Engineer: Which surface of the target does this binder cover?

Analyst: A patch of helices and adjoining loops on an AdoMet activation domain-containing protein from Bacteroidota, mixing hydrophobic, polar and charged side chains. All structures and binding outcomes here are computed, not measured.

Engineer: The target sequence is: MCVPASLLRHDALAYLGYSDSDLDDKTQEILHTALAHIAEWSDYKQHYCYLKDLPEMPAFLQQASYKSLQGKLDTALLFAASLGLGIDQRIRTLSLNRLSEAVVVNAVANAYLEARTELFVKEILPGAVLFCPGYAGTEPGDNRYILDLLDAQKHLGIYLKESGLMLPEKSMAGIVVANYRFSCKSCIIRSKCPYLKQGKTCYGSKPALD

The starting minibinder, 63 residues long, is: MDEEALLFALQILQRMMRRPKFSEKYEKLLKYLKKFLKRHKDIEDEDYKYAIKILLRQIKKLE

Co-folded model of the target and the binder:
């Protein structure tokens, strides 16, 4: 699955907090190398199951914070993905002596995980987005329910640490839902949201190239 | 310099950039990361100094 290089560069720069006009030669060289090799440094894997195939609707989705998804769950699915441990090991090795390279490679890996996931999600459910726990006031800790229901340890090697962080570090989970639109009107962090201050949304932090 | 602490800091910070949910909990974490990185600004290693500058720039974008 091919990720457009310009989209990946754009999203990686957003993770670093740079624009193209801010980039010095050293950061440009590291970024160029990472963009060229991130696919070969990664082992993208994903797993999903349709909500309709579960014996009952997961209790966490019945909480008030998920009301915006109601009526859209008939075609929805639970989803998880990972880039595997190899990229984690590469970043850790870089962090020992070449921390500046680790920072840039980490940003490219984050962008790559999201880009691969977006392409796959759009392929398996046209018109869908990935709704991640933590969006729109939902609890990030709800990832534990998604990972458990998917048996993500068995299928993907994803472990949830006591801290709430995932291993591999470049892992993500969520609910794939068609025809979903965020509403920032009722979001608990609306007044302090950095994306709204910039005219963006939390899942729109990775906009299409315009 | 504790390389593992810096690795965790860069990963947590970029995770917040990906999913920037600013609650009181995340604001406290951001303040702790900023203080941690500033305490290491006069490190002798030029690569670390450059990396810390990048990370502090990211924190500024989240503030």
């Amino acid at each position: 699955m091919c990720v457009p290089a310009s989209l990946l560069r754009h999203d990686a720069l957003a993770y670093l907090g740079y624009s193209d006009s801010d980039l010095d030669d050293k950061t440009q060289e590291i970024l160029h190398t990472a963009l060229a090799h991130i696919a070969e440094w990664s082992d993208y894997k994903q797993h999903y199951c349709y909500l309709k195939d579960l014996p009952e609707m997961p209790a966490f989705l019945q909480q008030a914070s998920y009301k915006s998804l109601q009526g859209k769950l008939d075609t929805a699915l639970l989803f998880a993905a990972s880039l595997g441990l190899g990229i984690d090991q590469r970043i850790r090795t870089l962090s020992l002596n070449r921390l500046s390279e680790a920072v840039v490679v980490n940003a490219v890996a984050n962008a790559y995980l999201e880009a691969r996931t977006e392409l796959f999600v759009k392929e398996i459910l046209p018109g869908a987005v990935l709704f991640c726990p933590g969006y729109a006031g939902t609890e990030p800790g709800d990832n534990r329910y998604i990972l458990d229901l998917l048996d993500a340890q068995k299928h993907l090697g994803i472990y949830l640490k006591e801290s709430g962080l995932m291993l591999p570090e470049k892992s993500m989970a969520g609910i794939v839902v068609a025809n979903y639109r965020f509403s920032c009107k009722s979001c608990i962090i609306r007044s302090k949201c950095p994306y709204l201050k910039q005219g963006k949304t939390c899942y729109g932090s990775k906009p299409a190239l315009d | 310099m504790d390389e593992e602490a810096l690795l965790f800091a860069l990963q947590i910070l970029q995770r917040m950039m990906r999913r920037p949910k600013f609650s009181e909990k995340y604001e406290k974490l951001l303040k702790y990361l900023k203080k941690f990185l500033k305490r290491h600004k006069d490190i002798e290693d030029e690569d670390y100094k450059y990396a810390i500058k990048i990370l502090l720039r990211q924190i500024k974008k989240l503030e």

We'll compare each mutant with the parent, the best design so far. Does Gln14Thr, in the binder's first helix, outperform it?

Analyst: No, it is predicted to underperform badly. Threonine keeps hydrogen bonds to target Asn106 and Asn110 but loses those to the Val103 and Ala107 backbone, probably for lack of reach.

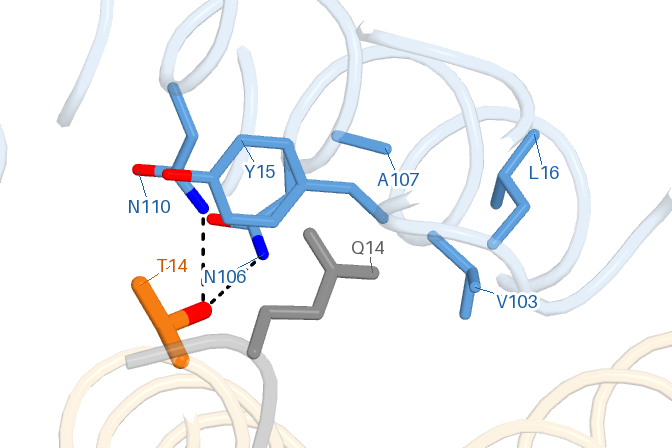
Gln14Thr near target Asn106 and Asn110, with the old side chain gray, the new one orange and target residues blue. Only one of the repeated predictions is pictured each time, with dashes for its possible hydrogen bonds; the text goes by what most predictions agree on, which may be fewer bonds.

Engineer: Is Gln14Asn expected to keep, gain or lose binding?

Analyst: Likely to lose a great deal. The mutant cannot be placed reliably, so its contacts are unknown. Asparagine retains the amide but is shorter, again suggesting that length matters.

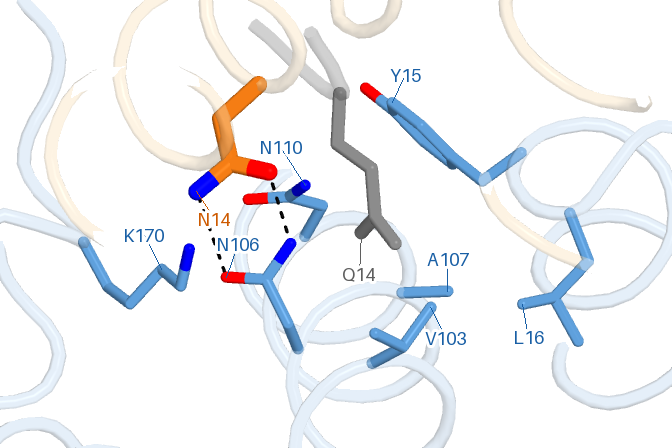
Gln14Asn near target Val103, Asn106 and Asn110.

Engineer: Which binds more tightly, the parent or Glu4Ile with Ile54Asp?

Analyst: The parent, by a wide predicted margin. Its Glu4 forms a salt bridge with target Arg92, and Ile54, in the third helix, rests against target Val103. The mutant's placement is uncertain, and either the lost charge pair or a carboxylate facing valine could be responsible.

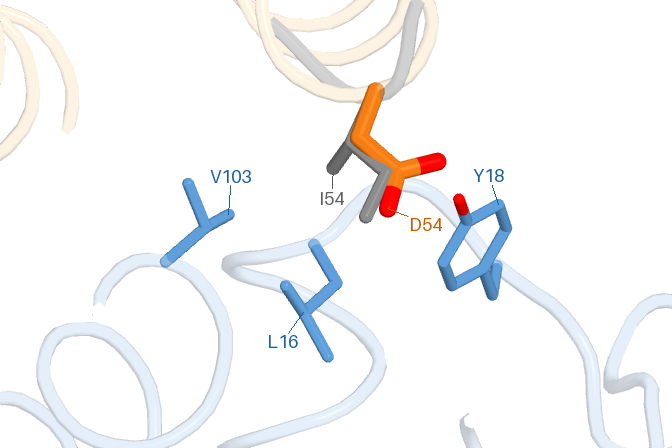
Ile54Asp near target Leu16, Tyr18 and Val103.

Engineer: Does binding survive Arg19Leu, in the loop after the first helix?

Analyst: It weakens in the prediction. Arginine lies against target Tyr135, while leucine only grazes Pro133, Pro140 and Tyr195. Binder Gln14 also loses hydrogen bonds, so the disturbance may spread beyond the loop.

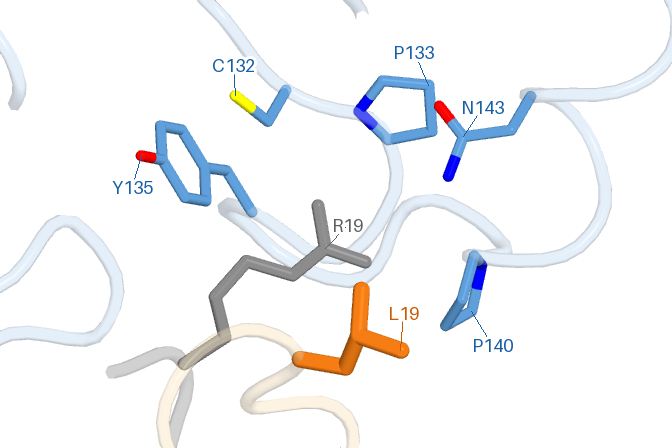
Arg19Leu near target Pro133, Tyr135 and Pro140.

Engineer: Does Arg15Phe make the first helix stickier?

Analyst: No, the binder is modelled as far less sticky. The ring still touches target Leu165 but cannot reproduce arginine's salt bridge and backbone hydrogen bond with Glu169. Binder Gln14 also trades much of its network for a bond to Glu169.

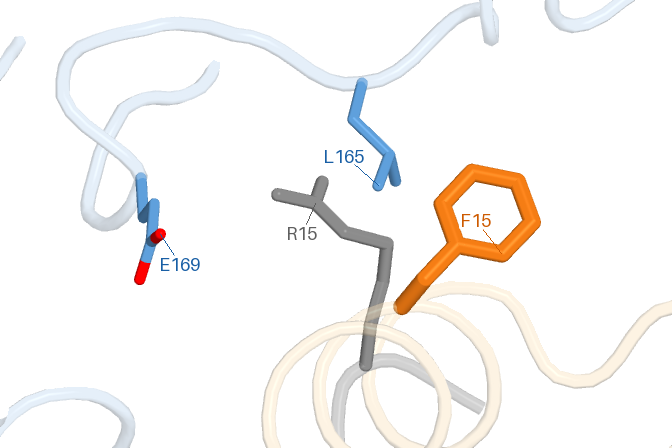
Arg15Phe near target Leu165 and Glu169.

Engineer: What is the expected outcome of Glu27Asp with Tyr50His?

Analyst: Probably improved binding, so this becomes the parent. In the third helix, His50 preserves tyrosine's hydrogen bonds to target Asp24 and Thr27 and sits closer against Thr27. The smaller ring may fit better. Binder position 27, in the second helix, has no lasting target contact either way, but the credit can't be divided.

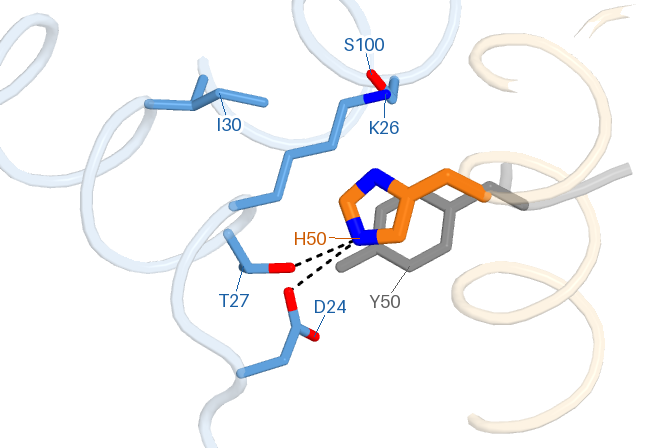
Tyr50His near target Asp24, Lys26, Thr27 and Ser100.

Engineer: Does Glu3Arg with Ile12Val outperform this parent?

Analyst: No, it falls far short in the prediction. Both lie in the first helix. Arg3 keeps contact with target Leu96 and adds Ser95, while the shorter Val12 nearly loses target Leu165. Looser packing or the charge reversal might explain it.

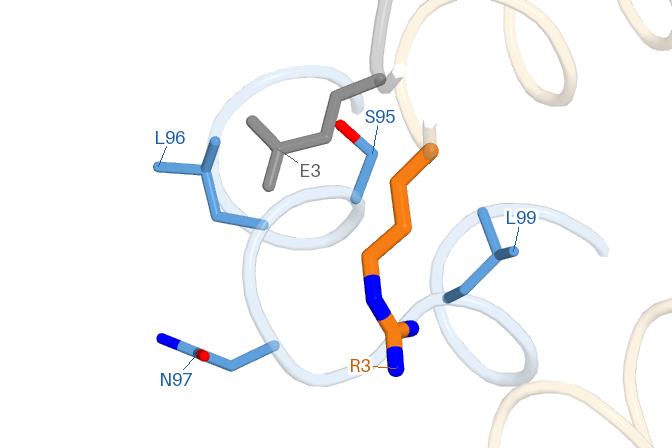
Glu3Arg near target Ser95 and Leu96.

Engineer: Should the loop mutations Arg18Asp and Lys21Gln keep, gain or lose binding?

Analyst: A large loss is expected. Arg18's salt bridge to target Asp11 disappears, as does Lys21's hold on target Tyr195, and the binder shifts. Aspartate plausibly suits this acidic neighborhood poorly, though it isn't tested alone.

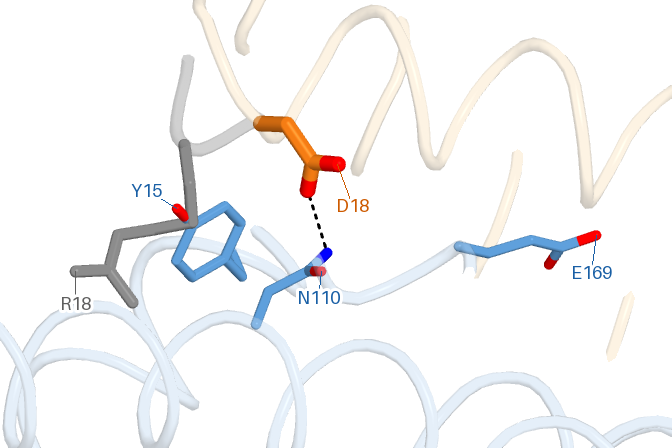
Arg18Asp near target Tyr15, Asn110 and Glu169, with the old binder overlaid on the new pose.

Engineer: Between Arg19Gly and the parent, which binds more tightly?

Analyst: Arg19Gly is predicted to, and becomes the new parent. It gives up target Tyr135 and just brushes Tyr195 and Cys202, while binder Arg18 settles against target Asp11. Since leucine did worse here, the benefit may come from glycine's flexibility or small size, rather than simply from removing a charge.

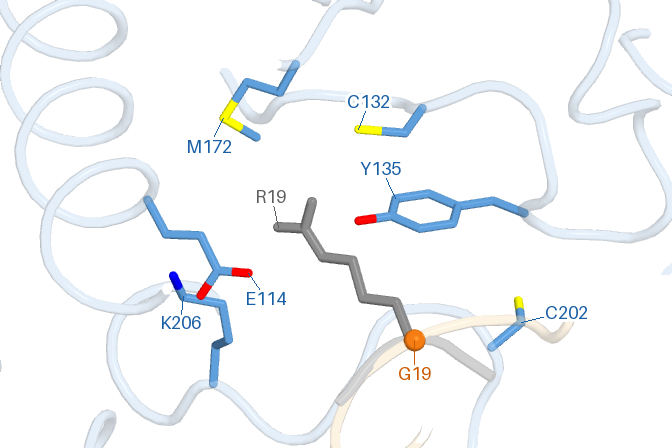
Arg19Gly near target Tyr135 and Cys202.

Engineer: Does binding come through His50Arg and Gln58Val intact?

Analyst: No, modelled binding weakens sharply. Arg50 gains a salt bridge to target Asp24 but loses the hydrogen bond to Thr27. Further along the third helix, Val58 still touches target Leu16 but cannot bond to the Tyr15 backbone as glutamine does. The new charge pair apparently doesn't compensate.

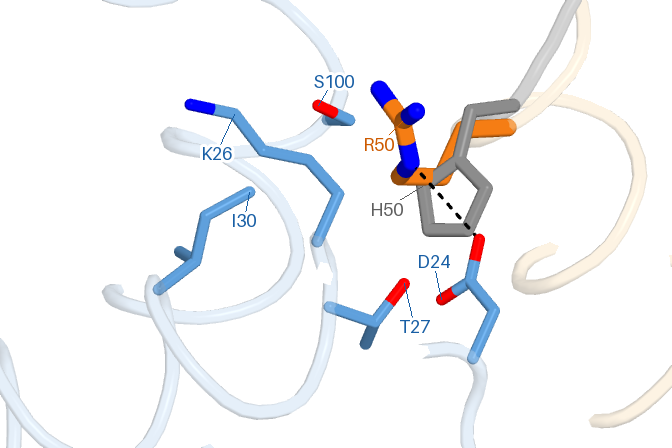
His50Arg near target Asp24, Lys26 and Thr27.

Engineer: Do Leu10Ala and Glu46Gln make it stickier?

Analyst: No, less sticky, by prediction. In the first helix, Leu10 leans on target Asn106, whereas alanine meets Val103 instead. Binder position 46 hardly reaches target Lys26 in either form. Reduced bulk at position 10 is a plausible cause, but isn't isolated.

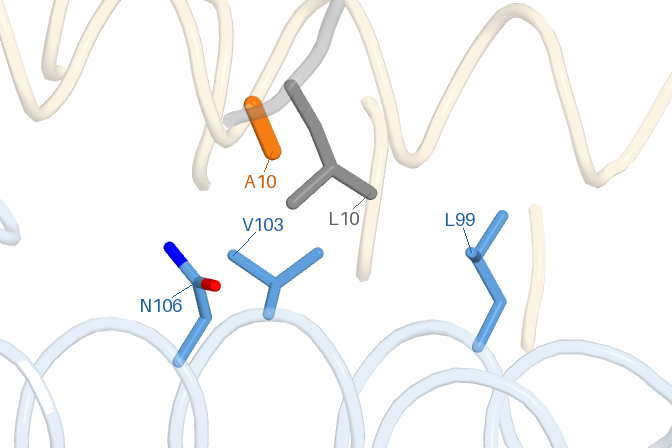
Leu10Ala near target Val103 and Asn106.

Engineer: What should we expect from Tyr26His with Lys61Ile?

Analyst: Probably much diminished binding. In the second helix, His26 loses tyrosine's faint contact with target Ser163 and Leu165. Near the binder's end, Ile61 touches target Gly17 just as lysine does. These small changes don't explain so large a drop.

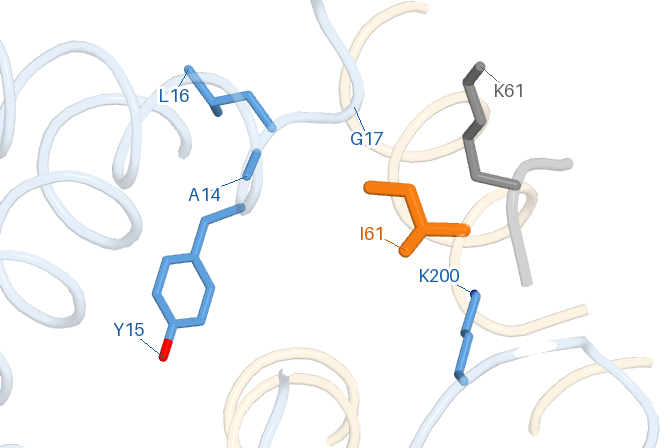
Lys61Ile near target Leu16 and Gly17.

Engineer: Does Phe8Tyr with Leu10Met beat the parent?

Analyst: No, it is predicted to underperform. Tyr8 keeps the first helix's contact with target Leu165, and Met10 extends beyond target Asn106 to Ala102 and Val103. Binder Gln11 loses its hydrogen bond to Asn106, however. Touching more residues need not mean fitting better.

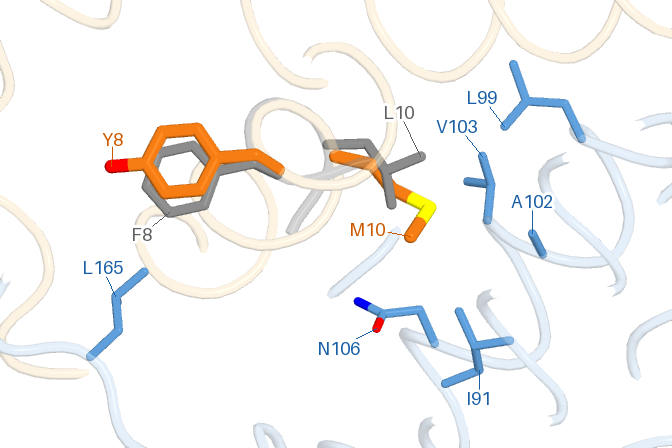
Leu10Met and Phe8Tyr near target Ala102, Val103, Asn106 and Leu165.

Engineer: Would Leu6Ala with Arg57Ser keep, gain or lose binding?

Analyst: It is likely to lose heavily. Ala6 sits closer to target Leu99 than leucine does. In the third helix, Ser57 still bonds to the target's Gly17 backbone, and adds Leu16, but forfeits the salt bridge to Asp22. That may contribute, as may a shift bringing binder Arg15 near the similarly charged target Lys161.

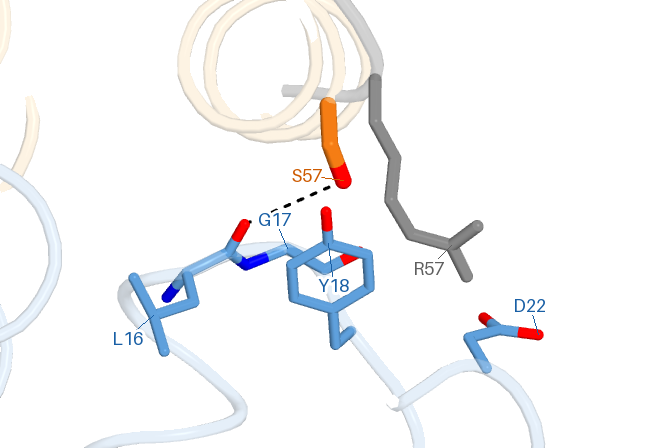
Arg57Ser near target Gly17, Tyr18 and Asp22.

Engineer: Which is tighter, Arg18Lys with Gln58Phe or the parent?

Analyst: The parent is predicted to be far tighter. Arg18 bridges target Asp11 and Glu114, while lysine pairs only with Glu114. Phe58 lies against target Tyr15 and Leu16 but, like valine, loses the backbone hydrogen bond. The binder shifts, and either mutation could be the cause.

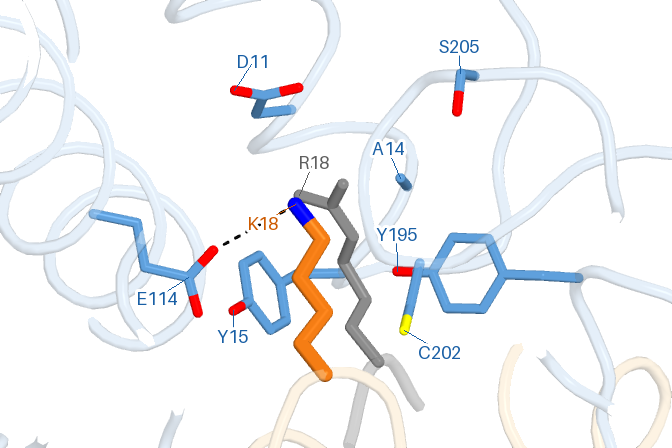
Arg18Lys near target Asp11, Tyr15 and Glu114.

Engineer: Does binding survive Phe8His with Arg18Gln?

Analyst: It is computed to weaken greatly. His8 lets go of target Leu165, and neutral Gln18 leaves target Asp11 and Glu114 for the Glu169 backbone as the binder moves. Every Arg18 replacement so far fares badly, suggesting its broad, charged tip matters, though each has a companion mutation.

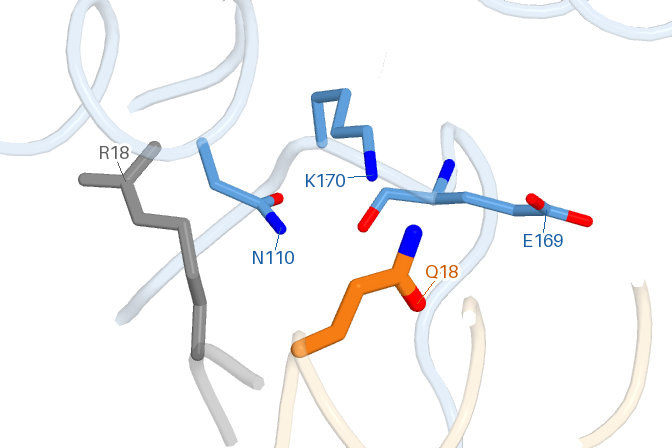
Arg18Gln near target Asn110 and Glu169, with the old binder overlaid on the new pose.

Engineer: Does Ile54Leu make the binder stickier?

Analyst: No, far less sticky in the model. Leucine keeps target Tyr18 and Val103 and adds Thr27 and Ser100, but the binder shifts, and its Phe8 and Gln11 lose contacts. The side chains are isomers, so this site seems sensitive to shape.

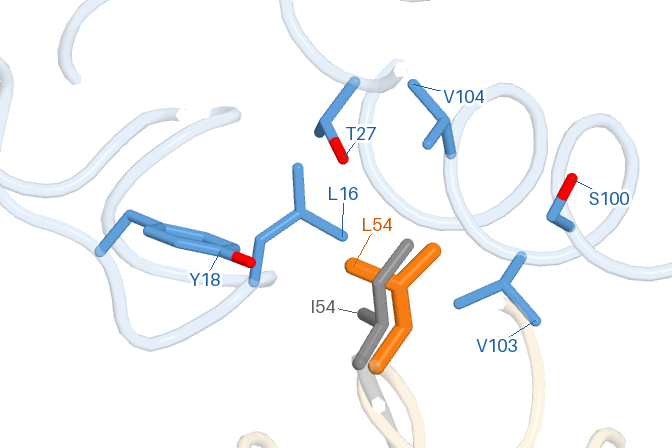
Ile54Leu near target Tyr18, Thr27, Ser100 and Val103.

Engineer: What is the expected outcome of His40Tyr with Leu55Met?

Analyst: Probably improved binding, and both are kept. Position 40, in the second helix, stays clear of the target, while Met55 touches target Val103 as leucine does. Binder Leu10 gains target Ala102 and Val103, and binder Glu4 pairs with Arg92, though other contacts lapse. Similar gains appear in weaker mutants, so the cause is unclear.

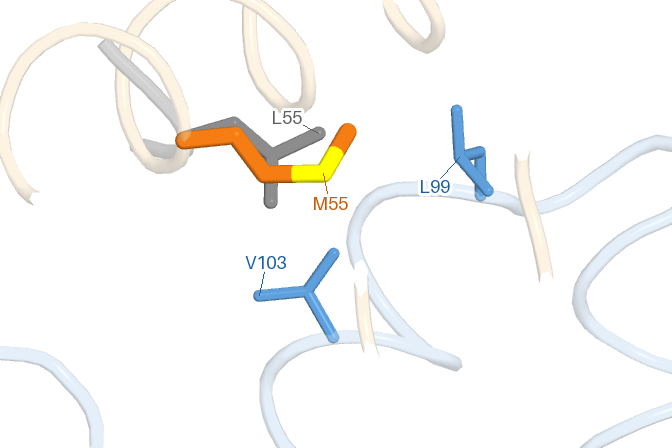
Leu55Met near target Leu99 and Val103.

Engineer: Which design is best overall?

Analyst: That last mutant, carrying Arg19Gly, Glu27Asp, His40Tyr, Tyr50His and Leu55Met. It is predicted to bind far better than the start, with a confidently modelled interface. Its sequence is: MDEEALLFALQILQRMMRGPKFSEKYDKLLKYLKKFLKRYKDIEDEDYKHAIKIMLRQIKKLE

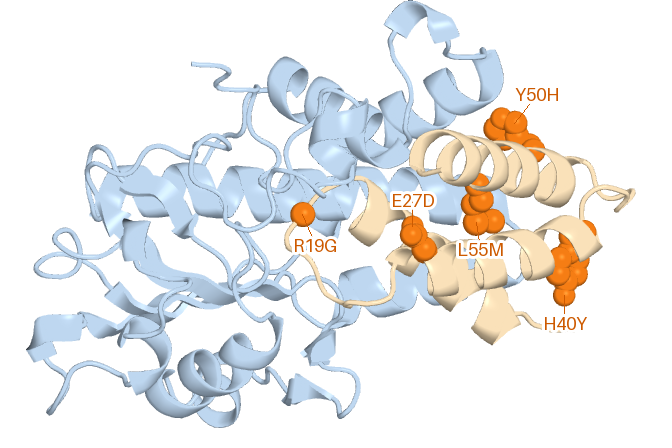
The final complex, with the target pale blue, the binder pale orange and the changed side chains as orange spheres.

Engineer: So what does this target want from a binder?

Analyst: Single mutations give the clearest guidance. The predictions favor glutamine at binder position 14, reaching target Asn106, Asn110 and the nearby backbone, and arginine at 15, pairing with target Glu169. They also favor glycine at 19 and isoleucine at 54, against target Tyr18 and Val103.

Paired mutations more tentatively support binder Arg18 between target Asp11 and Glu114, Arg57 beside target Asp22, and Gln58 bonding to the target's Tyr15 backbone. Binder His50 suits the polar patch at target Asp24 and Thr27, while hydrophobic Leu10 and Met55 cover target Val103.

The predictions argue against shortening Gln14, replacing charge pairs or backbone hydrogen bonds with hydrophobic contact, and assuming that a similar side chain will fit as well.